Nanobody designs against a bacterial glutaredoxin

Target, glutaredoxin: MAKVRMYCTRFCPYCIMAIRLLTKKGQEIEKIFVDDDPSLRDHMIEESQGRTTVPQIFIDEAHIGGYTDMVQLDHNDALDSLLTAEAAI

Starting nanobody, numbered sequentially along the chain: EVQLVESGGGVVQPGGSLRLSCAASGSTFRIKIMAWYRQAPGKQRELVALITKNGSIISADSVKGRFTISRVNAKDTVYLQMNSLRPEDTALYYCYMLVERGGRPVRYWGQGTLVTVSS

Predicted starting complex, target first:
Amino acid sequence: MAKVRMYCTRFCPYCIMAIRLLTKKGQEIEKIFVDDDPSLRDHMIEESQGRTTVPQIFIDEAHIGGYTDMVQLDHNDALDSLLTAEAAI
Amino acid sequence: EVQLVESGGGVVQPGGSLRLSCAASGSTFRIKIMAWYRQAPGKQRELVALITKNGSIISADSVKGRFTISRVNAKDTVYLQMNSLRPEDTALYYCYMLVERGGRPVRYWGQGTLVTVSS
Repeated sequence: MAKVRMYCTRFCPYCIMAIRLLTKKGQEIEKIFVDDDPSLRDHMIEESQGRTTVPQIFIDEAHIGGYTDMVQLDHNDALDSLLTAEAAI
Repeated sequence: EVQLVESGGGVVQPGGSLRLSCAASGSTFRIKIMAWYRQAPGKQRELVALITKNGSIISADSVKGRFTISRVNAKDTVYLQMNSLRPEDTALYYCYMLVERGGRPVRYWGQGTLVTVSS
């Protein structure tokens, strides 16, 4: 399985939905909670191409976008392949 | 071993166009997904565009309407037509392919081709 990292807050509806979608696929998530942490939120914005909203999702250290971007990958049958890919040896 | 060979990068003025290409060498395997990622200086790598073997396309919002991904399966080649280029498109562009192996895809990265958009 790929490495998935997500900036999120604990009660954000899109964050909850993103976590549920990935968990349903058996994907482990490195969750970075930015609740009440301006320094960590600034770091998120820097890594996320200037996006200021949560969630922000990274697969194998590449920024994919937010929840709607991830859902688009899933609807086009690309997300499962990205999550299950192995690195070339 | 699969190797990805990118070409087509260069220096271009804002509003200009470039066409990137990337071919898998030595491959006779099924290529499930072909994609382009980019990484600007000091930024994280981001997905630019992705095309599945069925022809489904996904593009980042920042490039929709300006960039077009396409693939030629007989050549194991992916293209990125970049139009209306902006300075913020300046980045190292990486080819990415998922190749089917033994029931699980294997990901390959190119070494990158530099695109510079400056006046």

All structures and outcomes here are computed predictions, not measurements.

Round 1. Note re S to L at position 56 with V to R at position 106: predicted affinity stays about as is. In CDR2, S56 touches only target N76, while leucine also reaches Q72 and L73. In CDR3, V106 rests on target A88, but arginine merely grazes E86 to A88. Binder K32 gains a salt bridge to target D77, and framework Q44 loses its hydrogen bonds to the target. Gains and losses may cancel. The starting design remains the template, the best design so far.

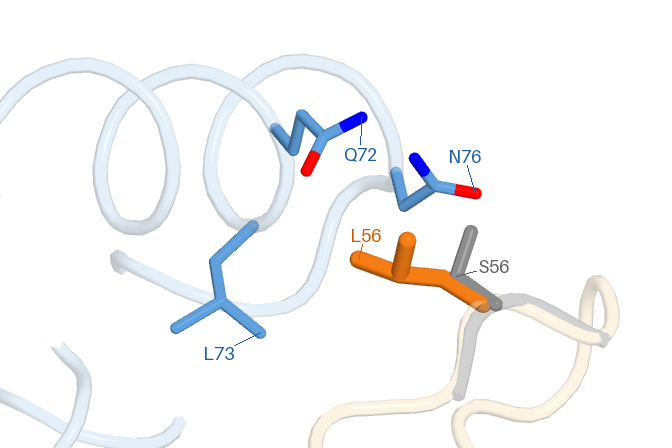
S to L at position 56 near target Q72, L73 and N76, with the old binder laid onto the new pose, the old side chain gray, the new one orange and target residues blue. These views use one predicted model apiece and draw its polar contacts as dashes; the discussion ignores those that don't recur across predictions.

Round 2. If the template is edited by L to D at position 98 and R to F at position 104, it is predicted to bind much less strongly. Both sit in CDR3, where L98 lies against target S81 and L82 and R104 forms a salt bridge with target E86. The variant cannot be placed reliably on the target. A carboxylate beside a leucine and a lost charge pair are both plausible costs, but they cannot be separated here.

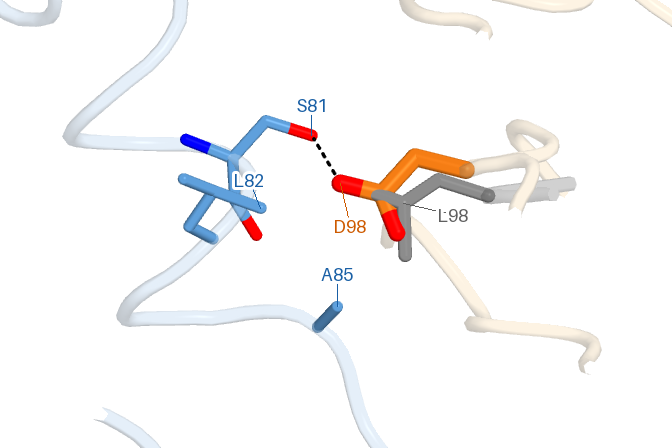
L to D at position 98, with target S81, L82 and A85.

Round 3. Looked at L to F at position 98 with R to T at position 107. Predicted call: greatly reduces binding. In the template, CDR3 residue R107 forms a salt bridge with target D60 and lies along the target's tail, A85 to A88. Threonine is short and uncharged, and phenylalanine brings a rigid ring to the spot beside target L82. Again no dependable pose emerges, and either replacement could be responsible.

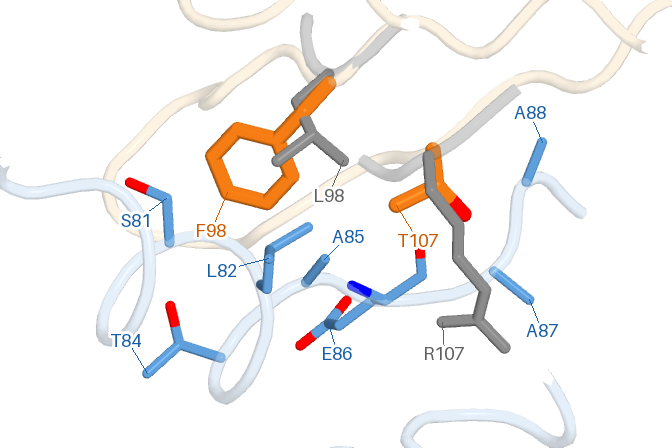
R to T at position 107 and L to F at position 98, laid onto the earlier design's pose, with target S81, L82 and T84 to A88.

Round 4. Note re L to I at position 98: improves predicted affinity. Isoleucine keeps the contacts with target S81 and L82 and adds A85, though binder R104 loses some contact with target E86. The side chain is equally large and nonpolar but branches nearer the backbone, which probably suits the end of this target helix. The I98 design becomes the template.

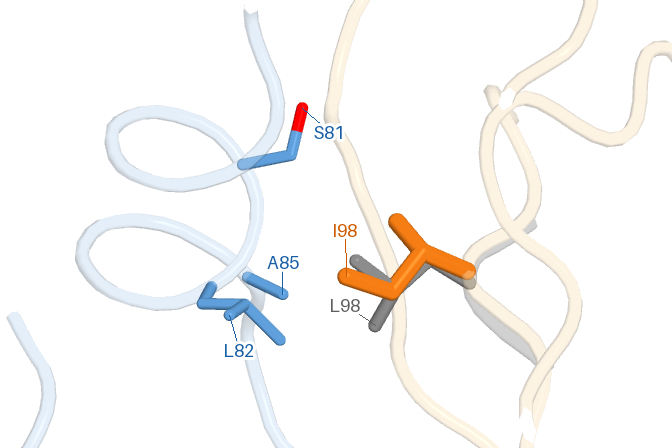
L to I at position 98, with target S81, L82 and A85.

Round 5. With I to F at position 98, the binder is expected to bind far less strongly. I98 fits against target S81, L82 and A85, whereas the phenylalanine variant has no trustworthy pose. The site seems to have room for a branched aliphatic group but not a ring. This replacement alone could account for round 3.

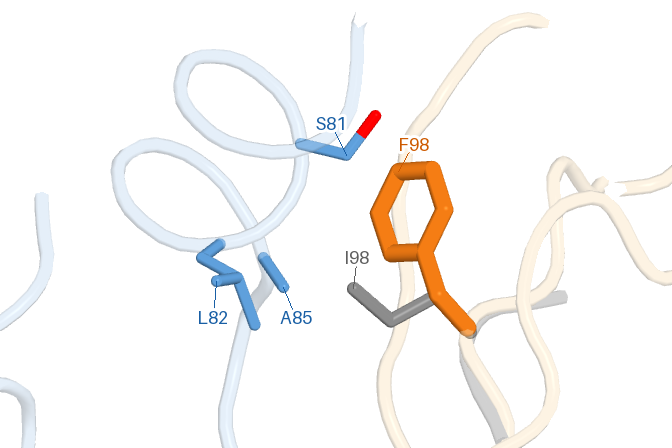
I to F at position 98, with target S81, L82 and A85.

Round 6. Looked at V to Y at position 106. Predicted call: reduces binding. Valine touches target A88, and tyrosine lies against E86 instead. Elsewhere, the hydrogen bond to target Q49 passes from binder Q44 to E46, and binder I58 loses target N76. Giving up A88 may contribute, but arginine largely gave it up in round 1 with no net cost, so the contacts do not settle the cause.

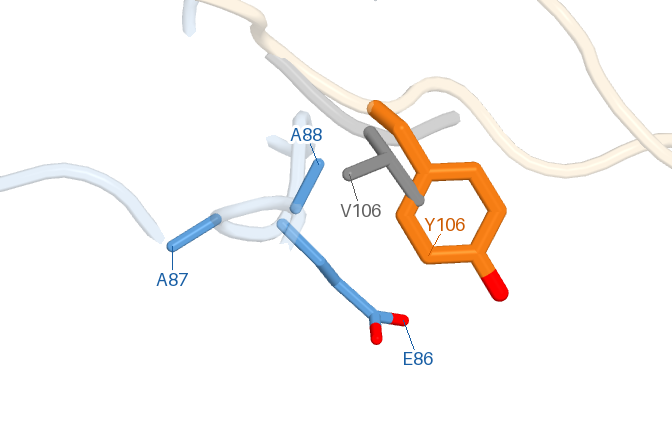
V to Y at position 106, with target E86, A87 and A88.

Round 7. Note re R to K at position 104 with P to V at position 105: predicted affinity is about unchanged. Lysine keeps the charge but only brushes target E86, without the salt bridge. Valine loses proline's contact with target T84 but keeps A85 and the backbone hydrogen bond to E86. Binder K32 also loses its hydrogen bond to target S81. The salt bridge from position 104 appears dispensable, at least in this pairing. The template stays.

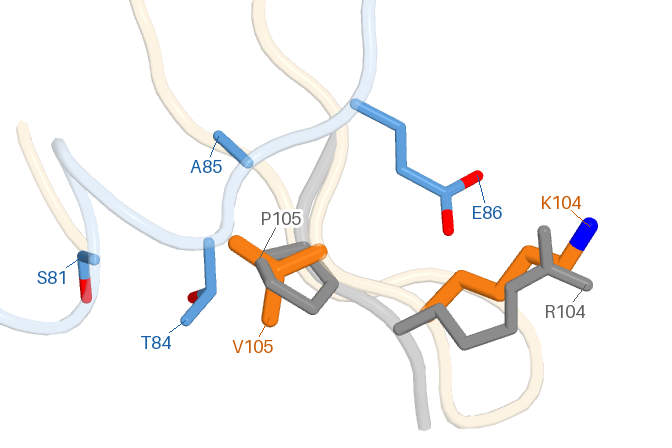
P to V at position 105 and R to K at position 104, with target S81, T84, A85 and E86.

Round 8. Edited by L to F at position 50, the template is predicted to bind much more weakly. This CDR2 leucine sits against target A78 and L82. The ring keeps L82 but trades A78 for L73, while framework L47 loses target I64 and binder Q44 loses its backbone hydrogen bond to target Q49. The patch is nonpolar, so the likely trouble is bulk that disturbs neighbouring contacts.

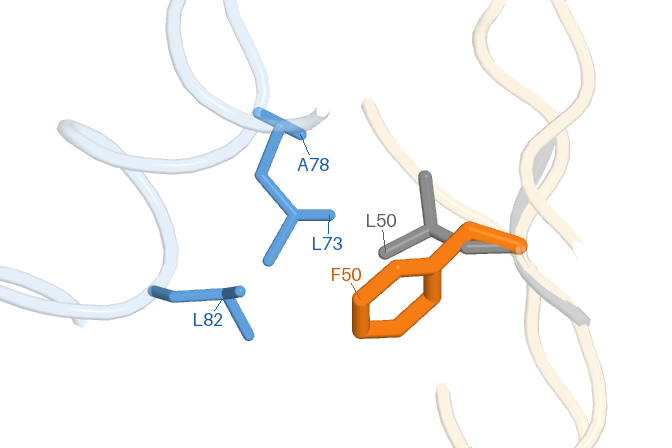
L to F at position 50, with target L73, A78 and L82.

Round 9. Looked at R to T at position 107 on its own. Predicted call: sharply reduces binding. The backbone hydrogen bonds to target E86 and A88 survive, and threonine adds one to the E86 backbone. Gone are the D60 salt bridge, the hydrogen bond to the A85 backbone and the close fit along A85 to A87. Backbone pairing apparently cannot make up for arginine's reach and charge.

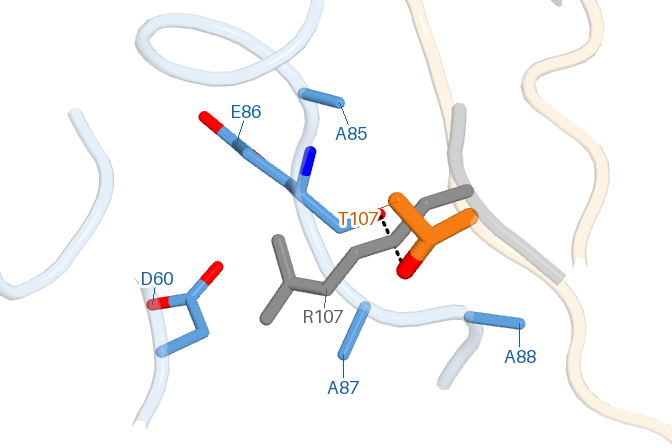
R to T at position 107, with target D60 and A85 to A88.

Round 10. Note re I to T at position 33 with Y to R at position 96: greatly weakens predicted affinity. I33 in CDR1 covers target A78, and Y96 in CDR3 covers target L82. Threonine only skims S81, arginine hardly reaches L82, and binder K32 loses its hydrogen bond to target S81. Both replacements bring more polar groups to a nonpolar patch, a likely cost whose split between them is unknown.

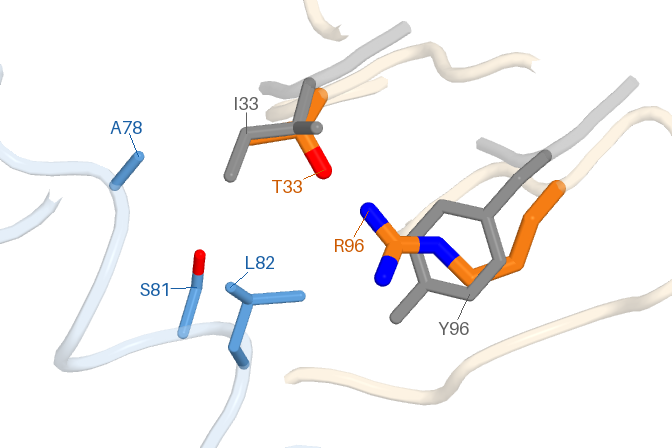
I to T at position 33 and Y to R at position 96, with target A78, S81 and L82.

Round 11. If T to A at position 52 is applied, the binder is expected to bind less strongly. This CDR2 threonine makes only light contact with target N76 and A78, and alanine keeps just a trace of N76. Binder L50 also loses target L82. Threonine may help seat its neighbours, which would make it matter more than its own contacts suggest.

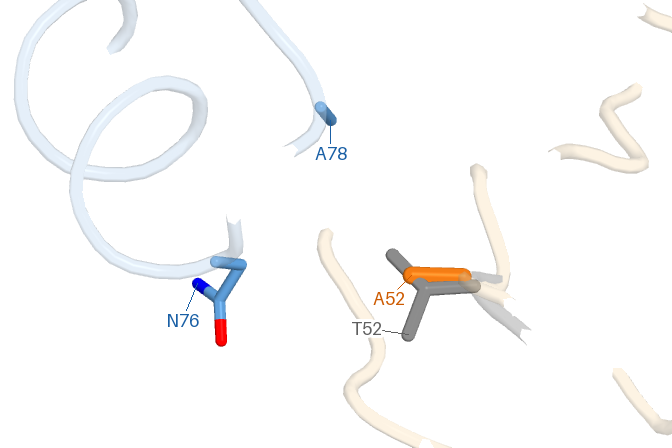
T to A at position 52, with target N76 and A78.

Round 12. Looked at R to Q at position 107. Predicted call: greatly reduces binding. Glutamine retains only the backbone hydrogen bonds to target E86 and A88. The pose shifts, with binder I33 gaining target L82 and binder Q44 losing target E47, Q49 and F58. A fairly long polar side chain seems no substitute for one that pairs with D60 and lies along the tail.

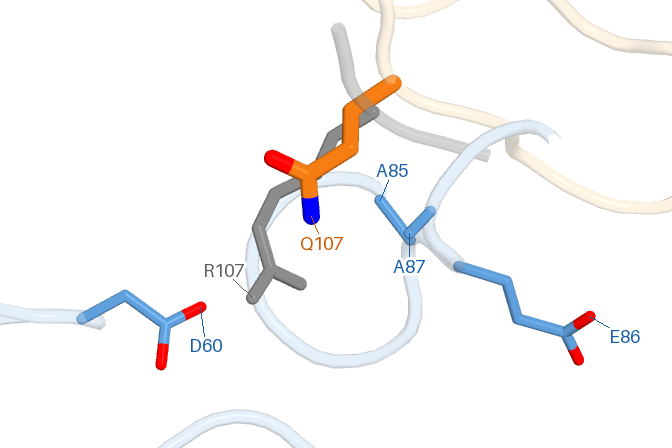
R to Q at position 107, with target D60, A85, E86 and A87.

Round 13. Note re R to V at position 107 with Y to I at position 108: weakens predicted affinity. Valine keeps the backbone pairing and touches target A85 but cannot pair with D60. Y108, also in CDR3, rests on target A88, whereas isoleucine finds no lasting contact. The pose shifts much as in round 12. The drop is smaller than with threonine or glutamine, perhaps because A85 stays covered, though the second replacement clouds the comparison.

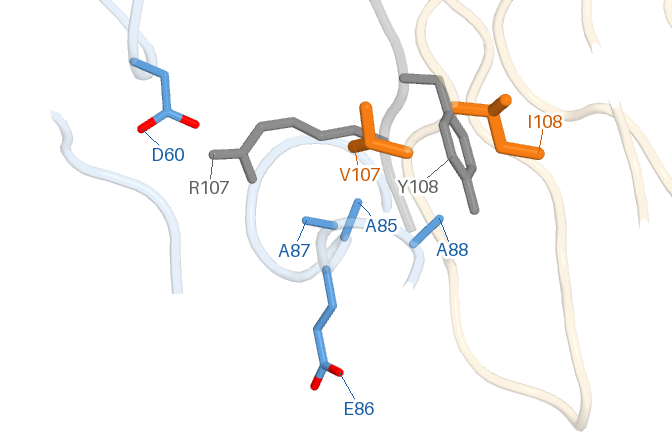
R to V at position 107 and Y to I at position 108, with target D60 and A85 to A88.

Round 14. With R to L at position 107 and Y to I at position 108, the binder is predicted to bind far less strongly. The template's contacts with target D60 and the tail give way to a complex too uncertain to interpret. Only leucine in place of valine separates this from round 13, so nonpolar character at 107 is evidently not enough. No contacts explain the gap.

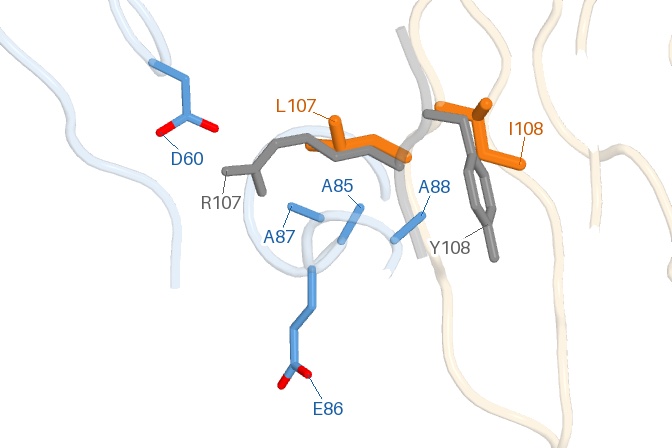
R to L at position 107 and Y to I at position 108, with target D60 and A85 to A88.

Round 15. Looked at R to Y at position 107. Predicted call: reduces binding. Tyrosine preserves the backbone pairing and the fit along target A85 to A87, but loses the D60 salt bridge and the hydrogen bond to the A85 backbone. It costs less than threonine or glutamine, which suggests that arginine contributes through both its surface contact and its charged tip.

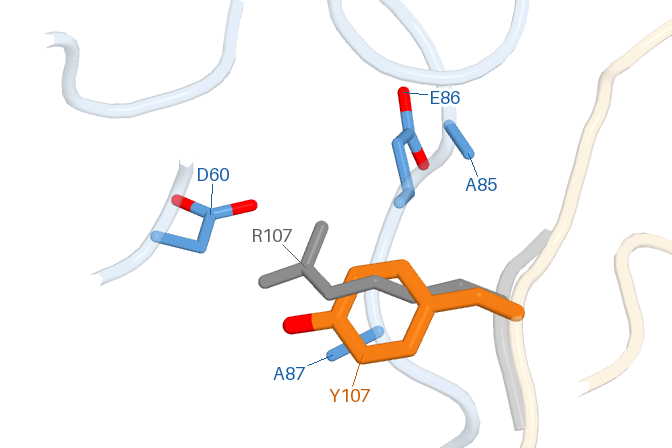
R to Y at position 107, with target D60, A85, E86 and A87.

Round 16. Note re S to Y at position 56 with P to N at position 105: improves predicted affinity. Tyrosine gives up serine's hydrogen bond to target N76 but spreads across Q72, L73 and N76. Asparagine keeps the A85 contact and the backbone bond to E86, touches S81, and hydrogen bonds to T84, which proline's side chain cannot do. The pose shifts, with binder K32 trading target S81 for a salt bridge to D77. Either replacement may drive the gain, and both enter the template.

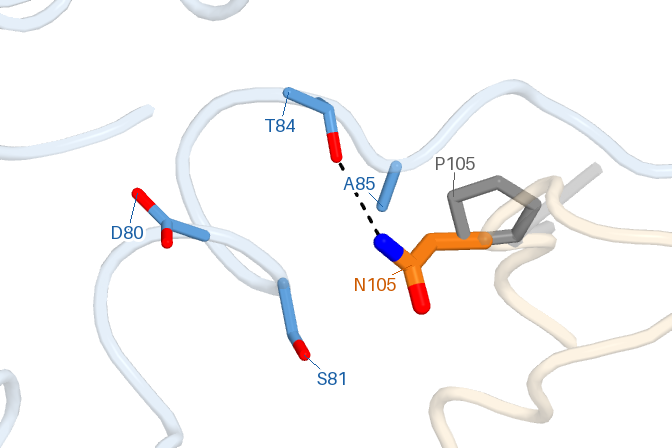
P to N at position 105, with target D80, S81, T84 and A85.

Round 17. If the new template takes T to N at position 52, it is expected to bind less strongly. T52 now sits against target N76 and A78, and asparagine exchanges that fit for a hydrogen bond to the N76 backbone. The pose shifts, restoring binder Q44's contacts but losing those of binder K32 with target D77 and binder I33 with target L82. As with alanine, contact with A78 disappears, so threonine's branched shape may be what counts.

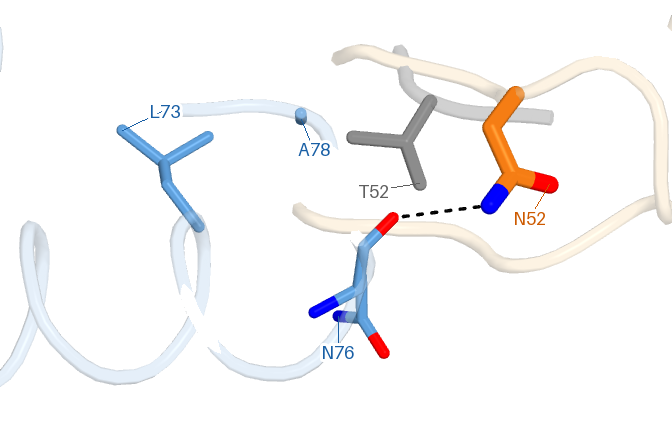
T to N at position 52, with target L73, N76 and A78.

Round 18. Looked at Y to G at position 56 with I to F at position 58. Predicted call: enhances binding. Glycine abandons tyrosine's contacts and only grazes target N76. I58, also in CDR2, touches target I64 and L73, while phenylalanine lies along D69, Q72 and L73. Binder Q44 regains target E47 and Q49, and binder K32 loses its salt bridge. Plausibly the new ring takes over the helix face that tyrosine vacates, but neither replacement is tested alone. Both are kept.

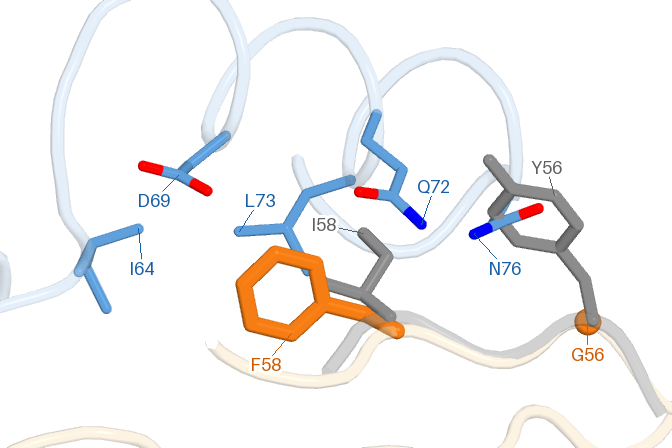
I to F at position 58 and Y to G at position 56, with the old binder laid onto the new pose and target I64, D69, Q72, L73 and N76.

The round 18 design is the best overall, with a confidently modelled interface and much stronger predicted binding than the start. It carries S to G at position 56, I to F at position 58, L to I at position 98 and P to N at position 105.

Final sequence: EVQLVESGGGVVQPGGSLRLSCAASGSTFRIKIMAWYRQAPGKQRELVALITKNGGIFSADSVKGRFTISRVNAKDTVYLQMNSLRPEDTALYYCYMIVERGGRNVRYWGQGTLVTVSS

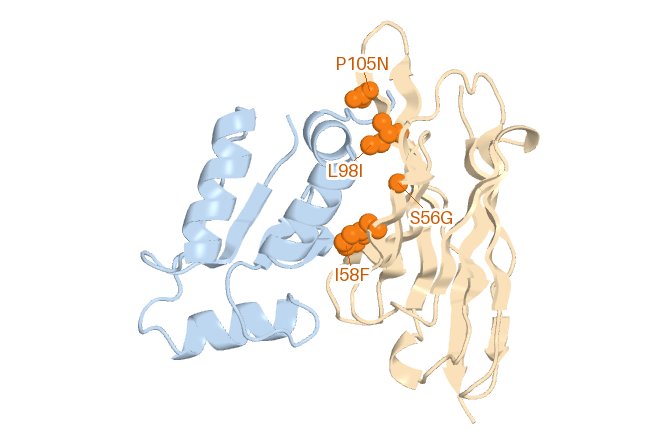
The whole final complex, with the target pale blue, the binder pale orange and side chains that differ from the start as orange spheres.

The predictions favor a binder whose CDR3 pairs backbone to backbone with the target's tail at E86 and A88, with arginine at 107 reaching target D60. Every substitute tried there does worse. Valine is preferred over tyrosine at 106, while 104 tolerates lysine in the pairing tried. Framework R45 and L47 pair with the backbone of target H63, a contact present at both start and finish, though never tested.

Around target A78, L82 and A85, the predictions favor closely fitting, largely nonpolar side chains: binder I33, L50, Y96 and especially I98, with threonine at 52 alongside. They also favor phenylalanine at 58 with glycine at 56 by target Q72 and L73, and asparagine at 105 by target T84, each supported only as part of a pair of replacements. They argue against phenylalanine at 50 or 98, polar or charged replacements facing the nonpolar patch, and giving up R107.